The target is a putative DNA-binding domain-containing protein from Chromobacterium.

Target sequence: MNTHSTLEAGRRFNRLLRAPQTDAGELTPAIKLYRDFLRSNIEEVVKHVFPLYFSQVDAATLRRQVDGFLAHHSASAPEFHHIATEFLVFMQPTAPAALRQCLEYEWVLLKAEVDPAVVEPPSGEPLDDAILSLNPTLTCIELDLKAAGLSGAFAIFRDARHQVRQKPLNRFDRHVLAGLETPRCYASLKAACAIADAAPLRQWLLDAIATGLVQTRQPSMTSMNGSPRRPAATQGV

Starting minibinder: MRRLVFLFFRLVRIEPDEFDPDDFDVERELEREGRRFRVRLFREDGELRAESLDPDFEVRVDEPYDYDDGSVVLKVNVFEVYD

Co-folded model of the target and the binder:
Amino acid sequence: MNTHSTLEAGRRFNRLLRAPQTDAGELTPAIKLYRDFLRSNIEEVVKHVFPLYFSQVDAATLRRQVDGFLAHHSASAPEFHHIATEFLVFMQPTAPAALRQCLEYEWVLLKAEVDPAVVEPPSGEPLDDAILSLNPTLTCIELDLKAAGLSGAFAIFRDARHQVRQKPLNRFDRHVLAGLETPRCYASLKAACAIADAAPLRQWLLDAIATGLVQTRQPSMTSMNGSPRRPAATQGV
Amino acid sequence: MRRLVFLFFRLVRIEPDEFDPDDFDVERELEREGRRFRVRLFREDGELRAESLDPDFEVRVDEPYDYDDGSVVLKVNVFEVYD
Repeated sequence: MNTHSTLEAGRRFNRLLRAPQTDAGELTPAIKLYRDFLRSNIEEVVKHVFPLYFSQVDAATLRRQVDGFLAHHSASAPEFHHIATEFLVFMQPTAPAALRQCLEYEWVLLKAEVDPAVVEPPSGEPLDDAILSLNPTLTCIELDLKAAGLSGAFAIFRDARHQVRQKPLNRFDRHVLAGLETPRCYASLKAACAIADAAPLRQWLLDAIATGLVQTRQPSMTSMNGSPRRPAATQGV
Repeated sequence: MRRLVFLFFRLVRIEPDEFDPDDFDVERELEREGRRFRVRLFREDGELRAESLDPDFEVRVDEPYDYDDGSVVLKVNVFEVYD
């Protein structure tokens, strides 16, 4: 039960440290102990979220980076994914390109995992009748990460089973994904991609729907008319 | 035929005193491997938008990541334009 009391004390002291009149020369033993506790928690978050990055950086360098981060006051939120985001913001301007890319890759993995968007299982709607859209957690990223053996373009997204998926992207993949920047029906996508042979596109979509890269939904009542009528929200001011 | 190739992204923090949710328009300079990318981040028709000040690039911004203190983190995506 001391964990709840420690968290409340930590939140109270965090507010104290953020006061406009912060005076480091007046740090009590309790505030110093809190700052040491905060440093340890942030280091634990960094190691948890960024294990690939941590494997590329010695312990002394990591400690210096965490200490620099703490001095910046940018880690104001208590949630660990906010801490990870703020750490990347802190690191992006100065990290060497290879190390920065490790942080960015692992942040994209975290973002996909914690994204509040709902990913539904495939609807079962026949492809010809479905509205197609990209997984709302999708990020495409270009990587050259020797430590992970990752080179080229990748789609990173969370599937309906809450598993973060990583798919290497070839030229065809990227072409179809560009056509789905906005939701559209299959016929519209086929036309937008200018693909003469529909069979490869059809198979690609079935596979993408099965893995969760592409979502399907039933057309709305407005779509069923062949022309959208004004939405009720627009009319209902 | 215009083709966009993704290059990189950057997380851009906008402090509350820099950010008016109704009247936001700032310039930022992003860096990648010694190259500099000048971008404009602004609000148009109630939406956060981004544009490149260099026509060889296109810039897009993802949905903002708001904090309780009124600050915002934007994911700014940079693409190279080919014809």

All structures and binding outcomes here are computed predictions, not measurements.

## Design 1: Leu11 and Lys75

Binder leucine 11 and lysine 75 both change to phenylalanine. Leu11 lies against target Leu88, Val89 and Trp107, its backbone hydrogen-bonded to Gln92; Lys75 also touches Trp107. The pair pushes predicted binding sharply downward. No reliable pose emerges to show which ring is responsible, and the starting binder remains the parent sequence.

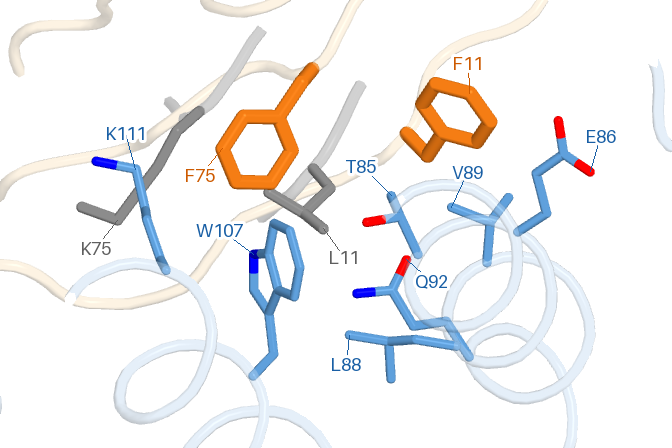
Leucine 11 and lysine 75 (gray) to phenylalanine (orange), with target Leu88, Val89 and Trp107 (blue). The close-ups each come from a single predicted structure, whose polar contacts are dashed; only those that persist from model to model count as bonds in the text.

## Design 2: Lys75 and Phe79

In the binder's sixth strand, lysine 75 and phenylalanine 79 both change to methionine. Lys75 rests on target Trp107, while Phe79 has no stable partner. Predicted binding is greatly improved, and this becomes the parent sequence.

In a shifted pose, Met75 meets target Trp107 and Lys111, and binder Phe9 gains contact with target Ile141 and a backbone hydrogen bond to Gln92. Removing a positive charge near Lys111 while keeping a flexible chain plausibly helps, though neither mutation is tested alone.

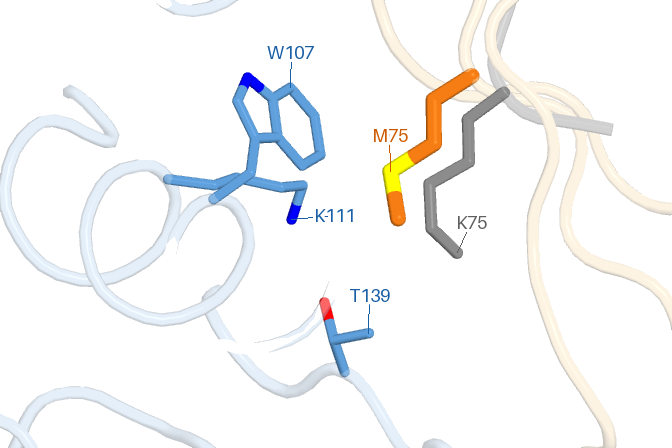
Lysine 75 to methionine, with target Trp107 and Lys111.

## Design 3: Leu11 and Arg32

The binder mutations are leucine 11 to arginine, at the target's Leu88, Val89 and Trp107 patch, and arginine 32 to glutamate, at a position grazing target Glu142. Predicted affinity comes out far behind the parent sequence, which is kept. The model finds no dependable pose; burying a charge in a hydrophobic patch is a likely cost.

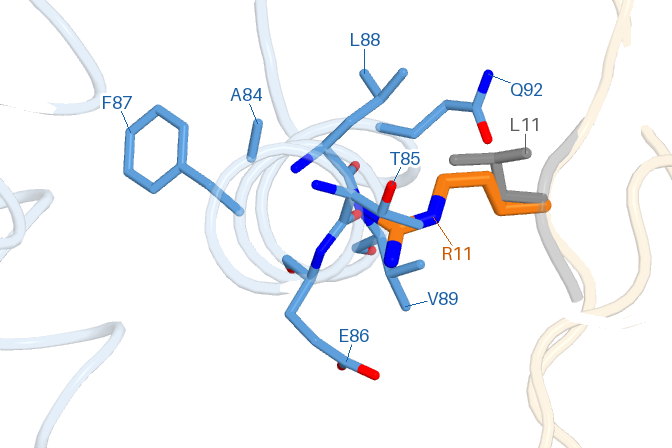
Leucine 11 to arginine, overlaid on the parent pose, with target Leu88 and Val89.

## Design 4: Arg10 and Pro21

Binder arginine 10 changes to tyrosine and proline 21 to aspartate. Arg10 touches target Gln92 and forms a salt bridge with Glu104, close to the like-charged Arg100; Pro21 makes no lasting contact. The model leaves binding about level, and the parent sequence stays.

Tyr10 still touches Gln92, and as the pose shifts, binder Arg32 takes over the salt bridge, perhaps compensating.

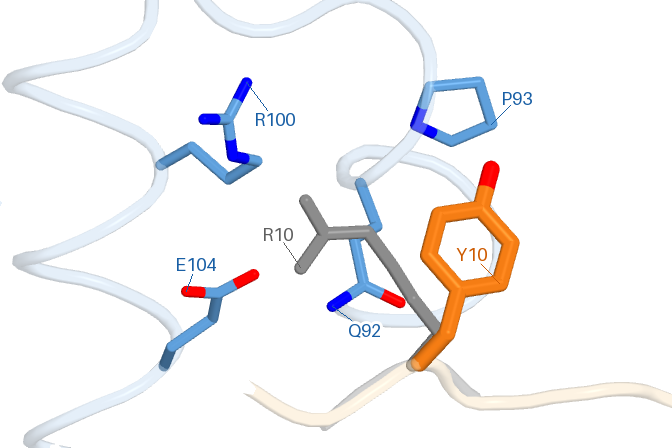
Arginine 10 to tyrosine, with target Gln92, Arg100 and Glu104.

## Design 5: Glu63 and Pro64

Two binder loop residues without stable partners change: glutamate 63 to proline and proline 64 to glutamate. Introducing them leaves predicted affinity essentially unchanged, and neither is kept. Glu64 reaches target Trp107, but binder Tyr65, Tyr67 and Val73 lose contacts, so gain and loss may cancel.

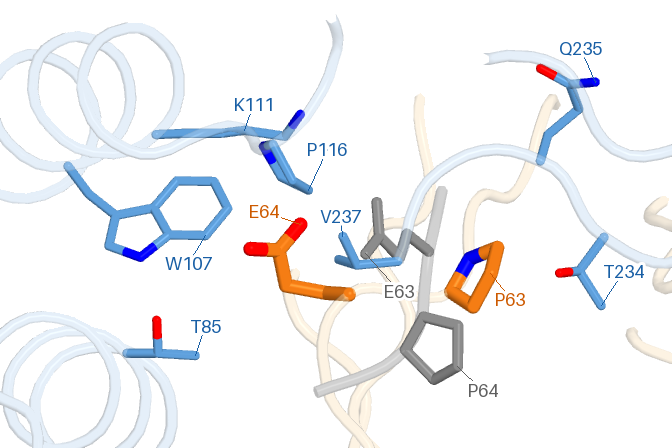
Glutamate 63 to proline and proline 64 to glutamate, with target Trp107 and Lys111.

## Design 6: Phe6 and Phe57

Binder phenylalanine 6, which lies against target Cys140, changes to arginine, and phenylalanine 57, with no regular target contact, to proline. The variant is predicted to rank far below the parent sequence and is dropped. No convincing pose forms. Lost hydrophobic contact could matter, as could proline's disruption of backbone hydrogen bonding in the fifth strand.

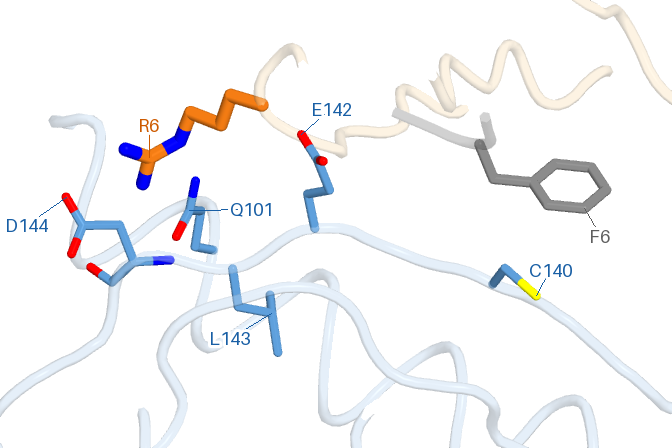
Phenylalanine 6 to arginine, overlaid on the parent pose, with target Cys140 and Glu142.

## Design 7: Leu7 and Tyr65

In the binder's loops, leucine 7 and tyrosine 65 both change to phenylalanine. Leu7 shares a backbone hydrogen bond with target Glu142, and Tyr65 sits against target Thr85 and Trp107. The mutations push predicted binding upward, giving a new parent sequence.

Phe7 keeps the hydrogen bond and adds target Cys140 and Ala153. Phe65 extends its contacts to target His81, His82 and Val114, and the backbone of binder Asp66 bonds to His82. Both rings appear to fit more fully against the surface, so either may contribute.

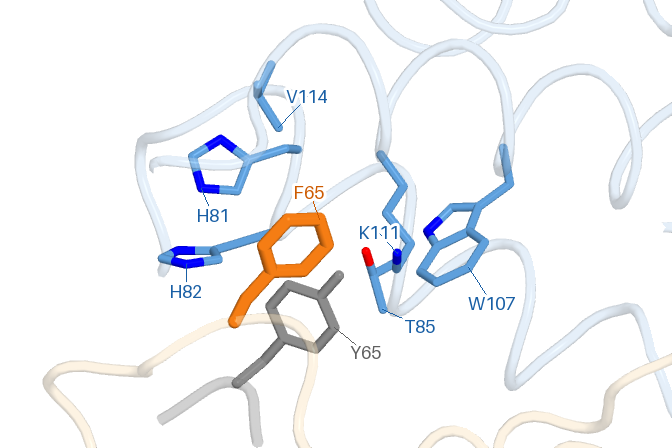
Tyrosine 65 to phenylalanine, with target His81, His82, Trp107 and Val114.

## Design 8: Glu31 and Asp69

Binder glutamate 31, salt-bridged to target Arg100, changes to lysine, and aspartate 69, which brushes target Ser76, to tyrosine. In modelled binding the variant is about unchanged, so the parent sequence stands. Lys31 loses the bridge, Tyr69 remains peripheral, and nearby loop contacts rearrange. The Arg100 pairing seems dispensable.

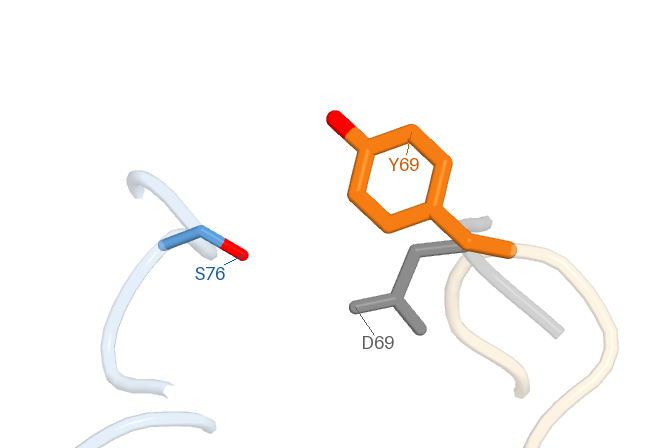
Aspartate 69 to tyrosine, with target Ser76.

## Design 9: Arg2 and Leu11

Binder arginine 2 changes to methionine and leucine 11 to aspartate. Arg2 skims the target around His175 and Ala178, while Leu11 fills the hydrophobic patch. Computed affinity falls far behind the parent sequence, which is retained.

The binder docks differently: Asp11 hydrogen-bonds to target His175, and Met2 takes its place on Leu88, Val89 and Trp107. The exchange suggests that this patch prefers a nonpolar chain to a carboxylate.

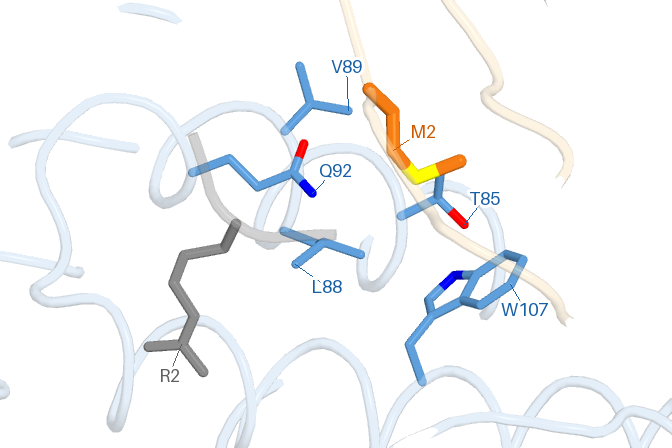
Arginine 2 to methionine, the parent overlaid on the new pose, with target Leu88, Val89 and Trp107.

## Design 10: Leu11 and Arg32

Binder leucine 11, on that same patch, changes to isoleucine, and arginine 32, marginally touching target Glu142, to histidine. The model indicates a much weaker interface, and both mutations are discarded.

Ile11 keeps all of leucine's partners, and His32 has no steady one. The pose shifts, however, and binder Pro64 and Phe65 lose contacts. Isoleucine's branch near the backbone may seat the strand differently, but the contacts do not fully explain so large a drop.

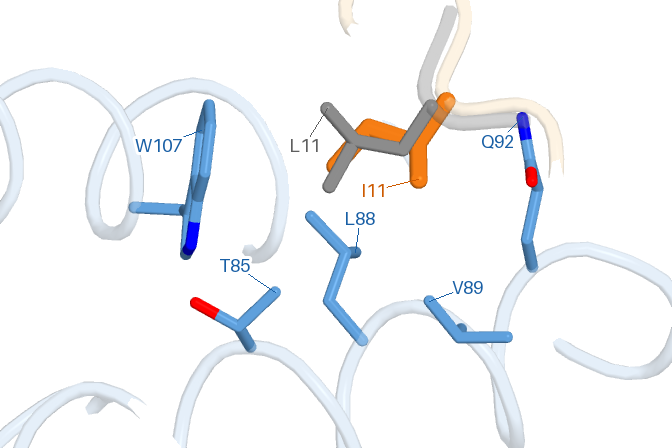
Leucine 11 to isoleucine, with target Leu88, Val89, Gln92 and Trp107.

## Design 11: Arg60 and Asp66

Binder arginine 60, salt-bridged to target Glu181, changes to tryptophan, and aspartate 66, whose backbone bonds to target His82, to glutamate. Introducing these decreases predicted affinity, so the parent sequence holds.

Trp60 finds no stable partner, Glu66 only grazes His82, and binder Pro64 and Phe65 lose contacts. Losing the charge pair is a plausible cause, though inseparable here from the loop changes.

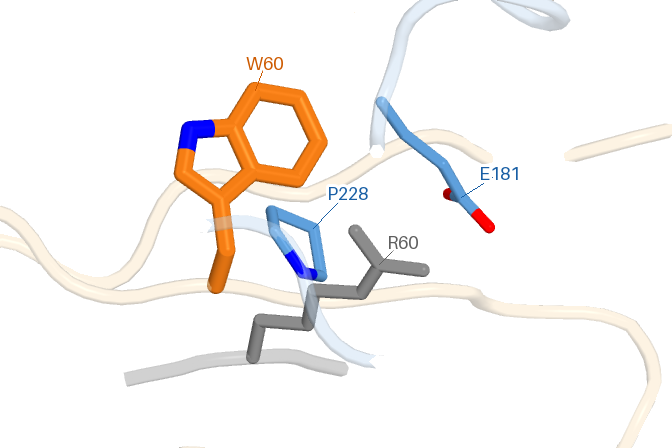
Arginine 60 to tryptophan, with target Glu181.

## Design 12: Arg10 and Phe65

Binder arginine 10, paired with target Glu104, changes to glutamate, and phenylalanine 65, nestled among target His81, His82, Thr85, Trp107 and Val114, to leucine. The variant is expected to rank below the parent sequence and is set aside.

Leu65 holds only Thr85, and Glu10 scarcely reaches target Gln92. Binder Arg32 again picks up Glu104, but Phe7 loses its backbone bond. The smaller side chain at 65 and the reversed charge at 10 may both contribute.

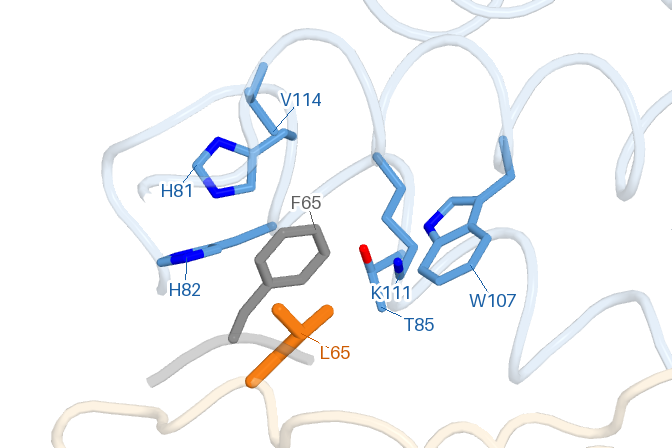
Phenylalanine 65 to leucine, with target His82, Thr85, Trp107 and Val114.

## Design 13: Phe6 and Leu11

Binder phenylalanine 6, now without a consistent target contact, changes to valine, and leucine 11, on the hydrophobic patch, to serine. Together they drive predicted binding steeply downward and are not kept. The pose is uncertain; serine is probably too small and polar to cover the patch.

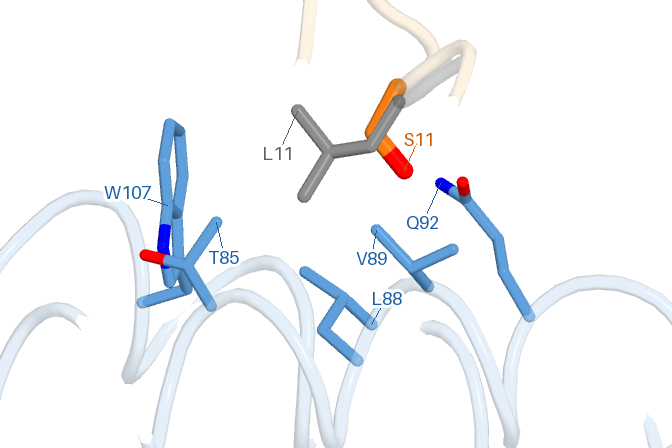
Leucine 11 to serine, overlaid on the parent pose, with target Leu88, Val89 and Trp107.

## Design 14: Phe65 and Met75

Binder phenylalanine 65 changes to arginine and methionine 75 to threonine. Both old residues touch target Trp107, with Met75 also reaching Lys111. Predicted binding is impaired, and the parent sequence stays.

Arg65 makes no lasting contact, and Thr75 hardly reaches Trp107. The likely cost is lost hydrophobic cover around that ring, from either mutation or both.

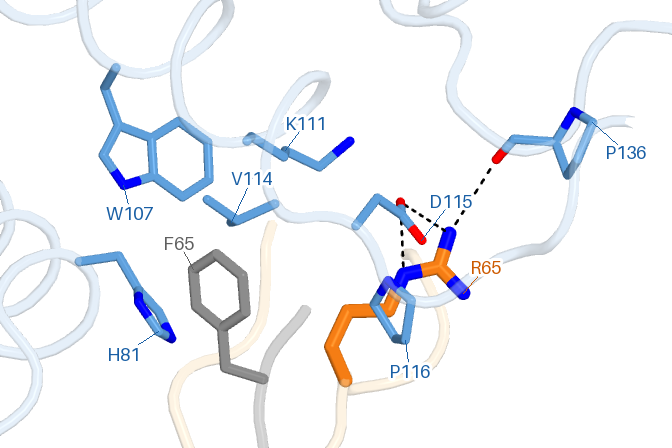
Phenylalanine 65 to arginine, with target Trp107, Lys111 and Val114.

## Design 15: Asp66 and Asp69

Binder aspartate 66, bonded through its backbone to target His82, changes to threonine, and aspartate 69, at the edge of target Ser76, to proline. Predicted affinity comes out ahead, and both mutations enter the parent sequence.

Thr66 only brushes target His81 and His82, and Pro69 has no steady partner. As the pose shifts, binder Phe7 reaches target Leu169 and binder Ser71 hydrogen-bonds to target Glu86, while Phe9, Pro64 and Phe65 give up some packing. The benefit may be indirect, arising from a stiffer or less acidic loop.

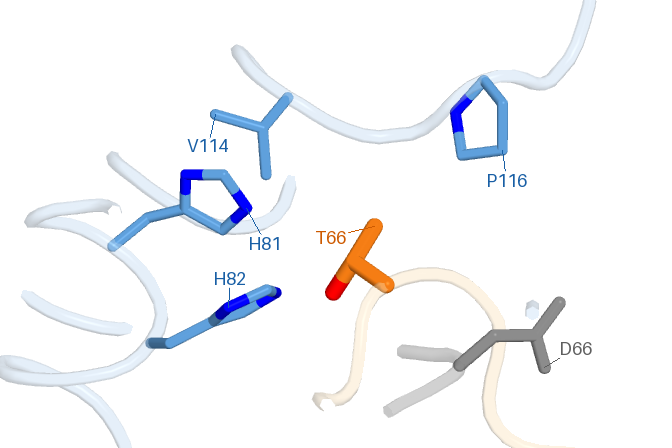
Aspartate 66 to threonine, with target His81 and His82.

## Design 16: Phe9 and Arg60

Binder phenylalanine 9, lying against target Glu104, Trp107 and Val108, changes to glutamine, and arginine 60, paired with target Glu181, to tyrosine. The model predicts a greatly weakened interface, and the parent sequence is retained. No trustworthy pose remains, plausibly because an aromatic anchor and a salt bridge disappear together.

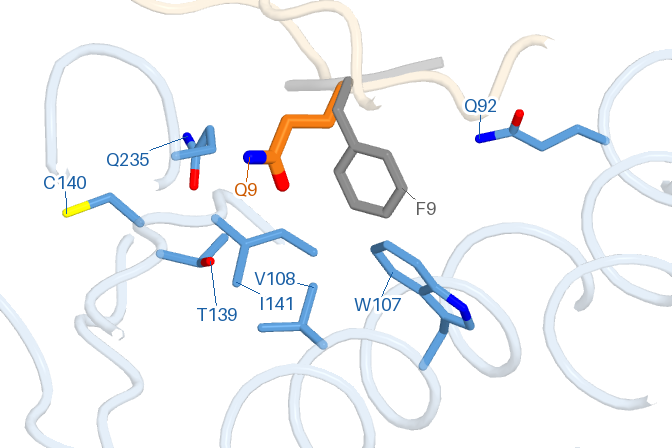
Phenylalanine 9 to glutamine, overlaid on the parent pose, with target Trp107 and Val108.

## What the target favors

The best sequence is design 15, which carries Phe7, Phe65, Thr66, Pro69, Met75 and Met79. Its interface is confidently modelled, and it is predicted to bind far better than the start.

Final sequence: MRRLVFFFFRLVRIEPDEFDPDDFDVERELEREGRRFRVRLFREDGELRAESLDPDFEVRVDEPFTYDPGSVVLMVNVMEVYD

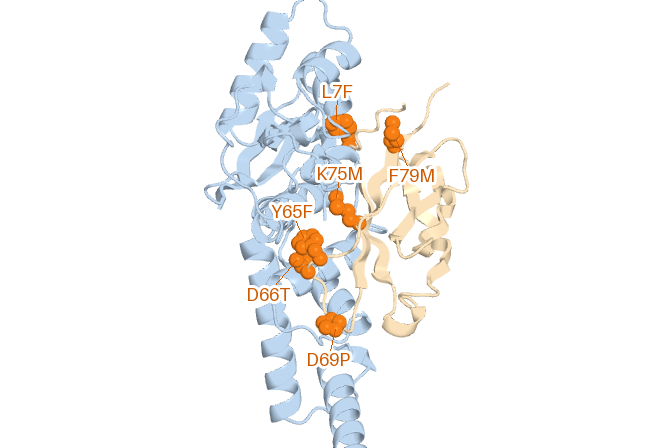
The final complex, with the target pale blue, the binder pale orange and mutated side chains as orange spheres.

The predictions favor hydrophobic side chains around target Trp107: leucine at binder position 11, phenylalanine at 9 and methionine at 75. They also favor phenylalanines in the flanking loops. Binder Phe7 lies among target Cys140, Ile141, Ala153 and Leu169 while pairing backbones with Glu142, and binder Phe65 ends up against target Lys111, Val114, Asp115 and Pro116.

Around this core, binder Arg10, Arg13 and Arg60 pair with target Glu104, Glu86 and Glu181, respectively. Arg60 appears worth keeping, position 10 tolerates tyrosine, and Arg13 is untested.

Because mutations come in pairs, each assignment is an inference. Still, the predictions argue against replacing Leu11, even with isoleucine, against small, polar or charged substitutes at the hydrophobic anchors, and possibly against proline within a strand.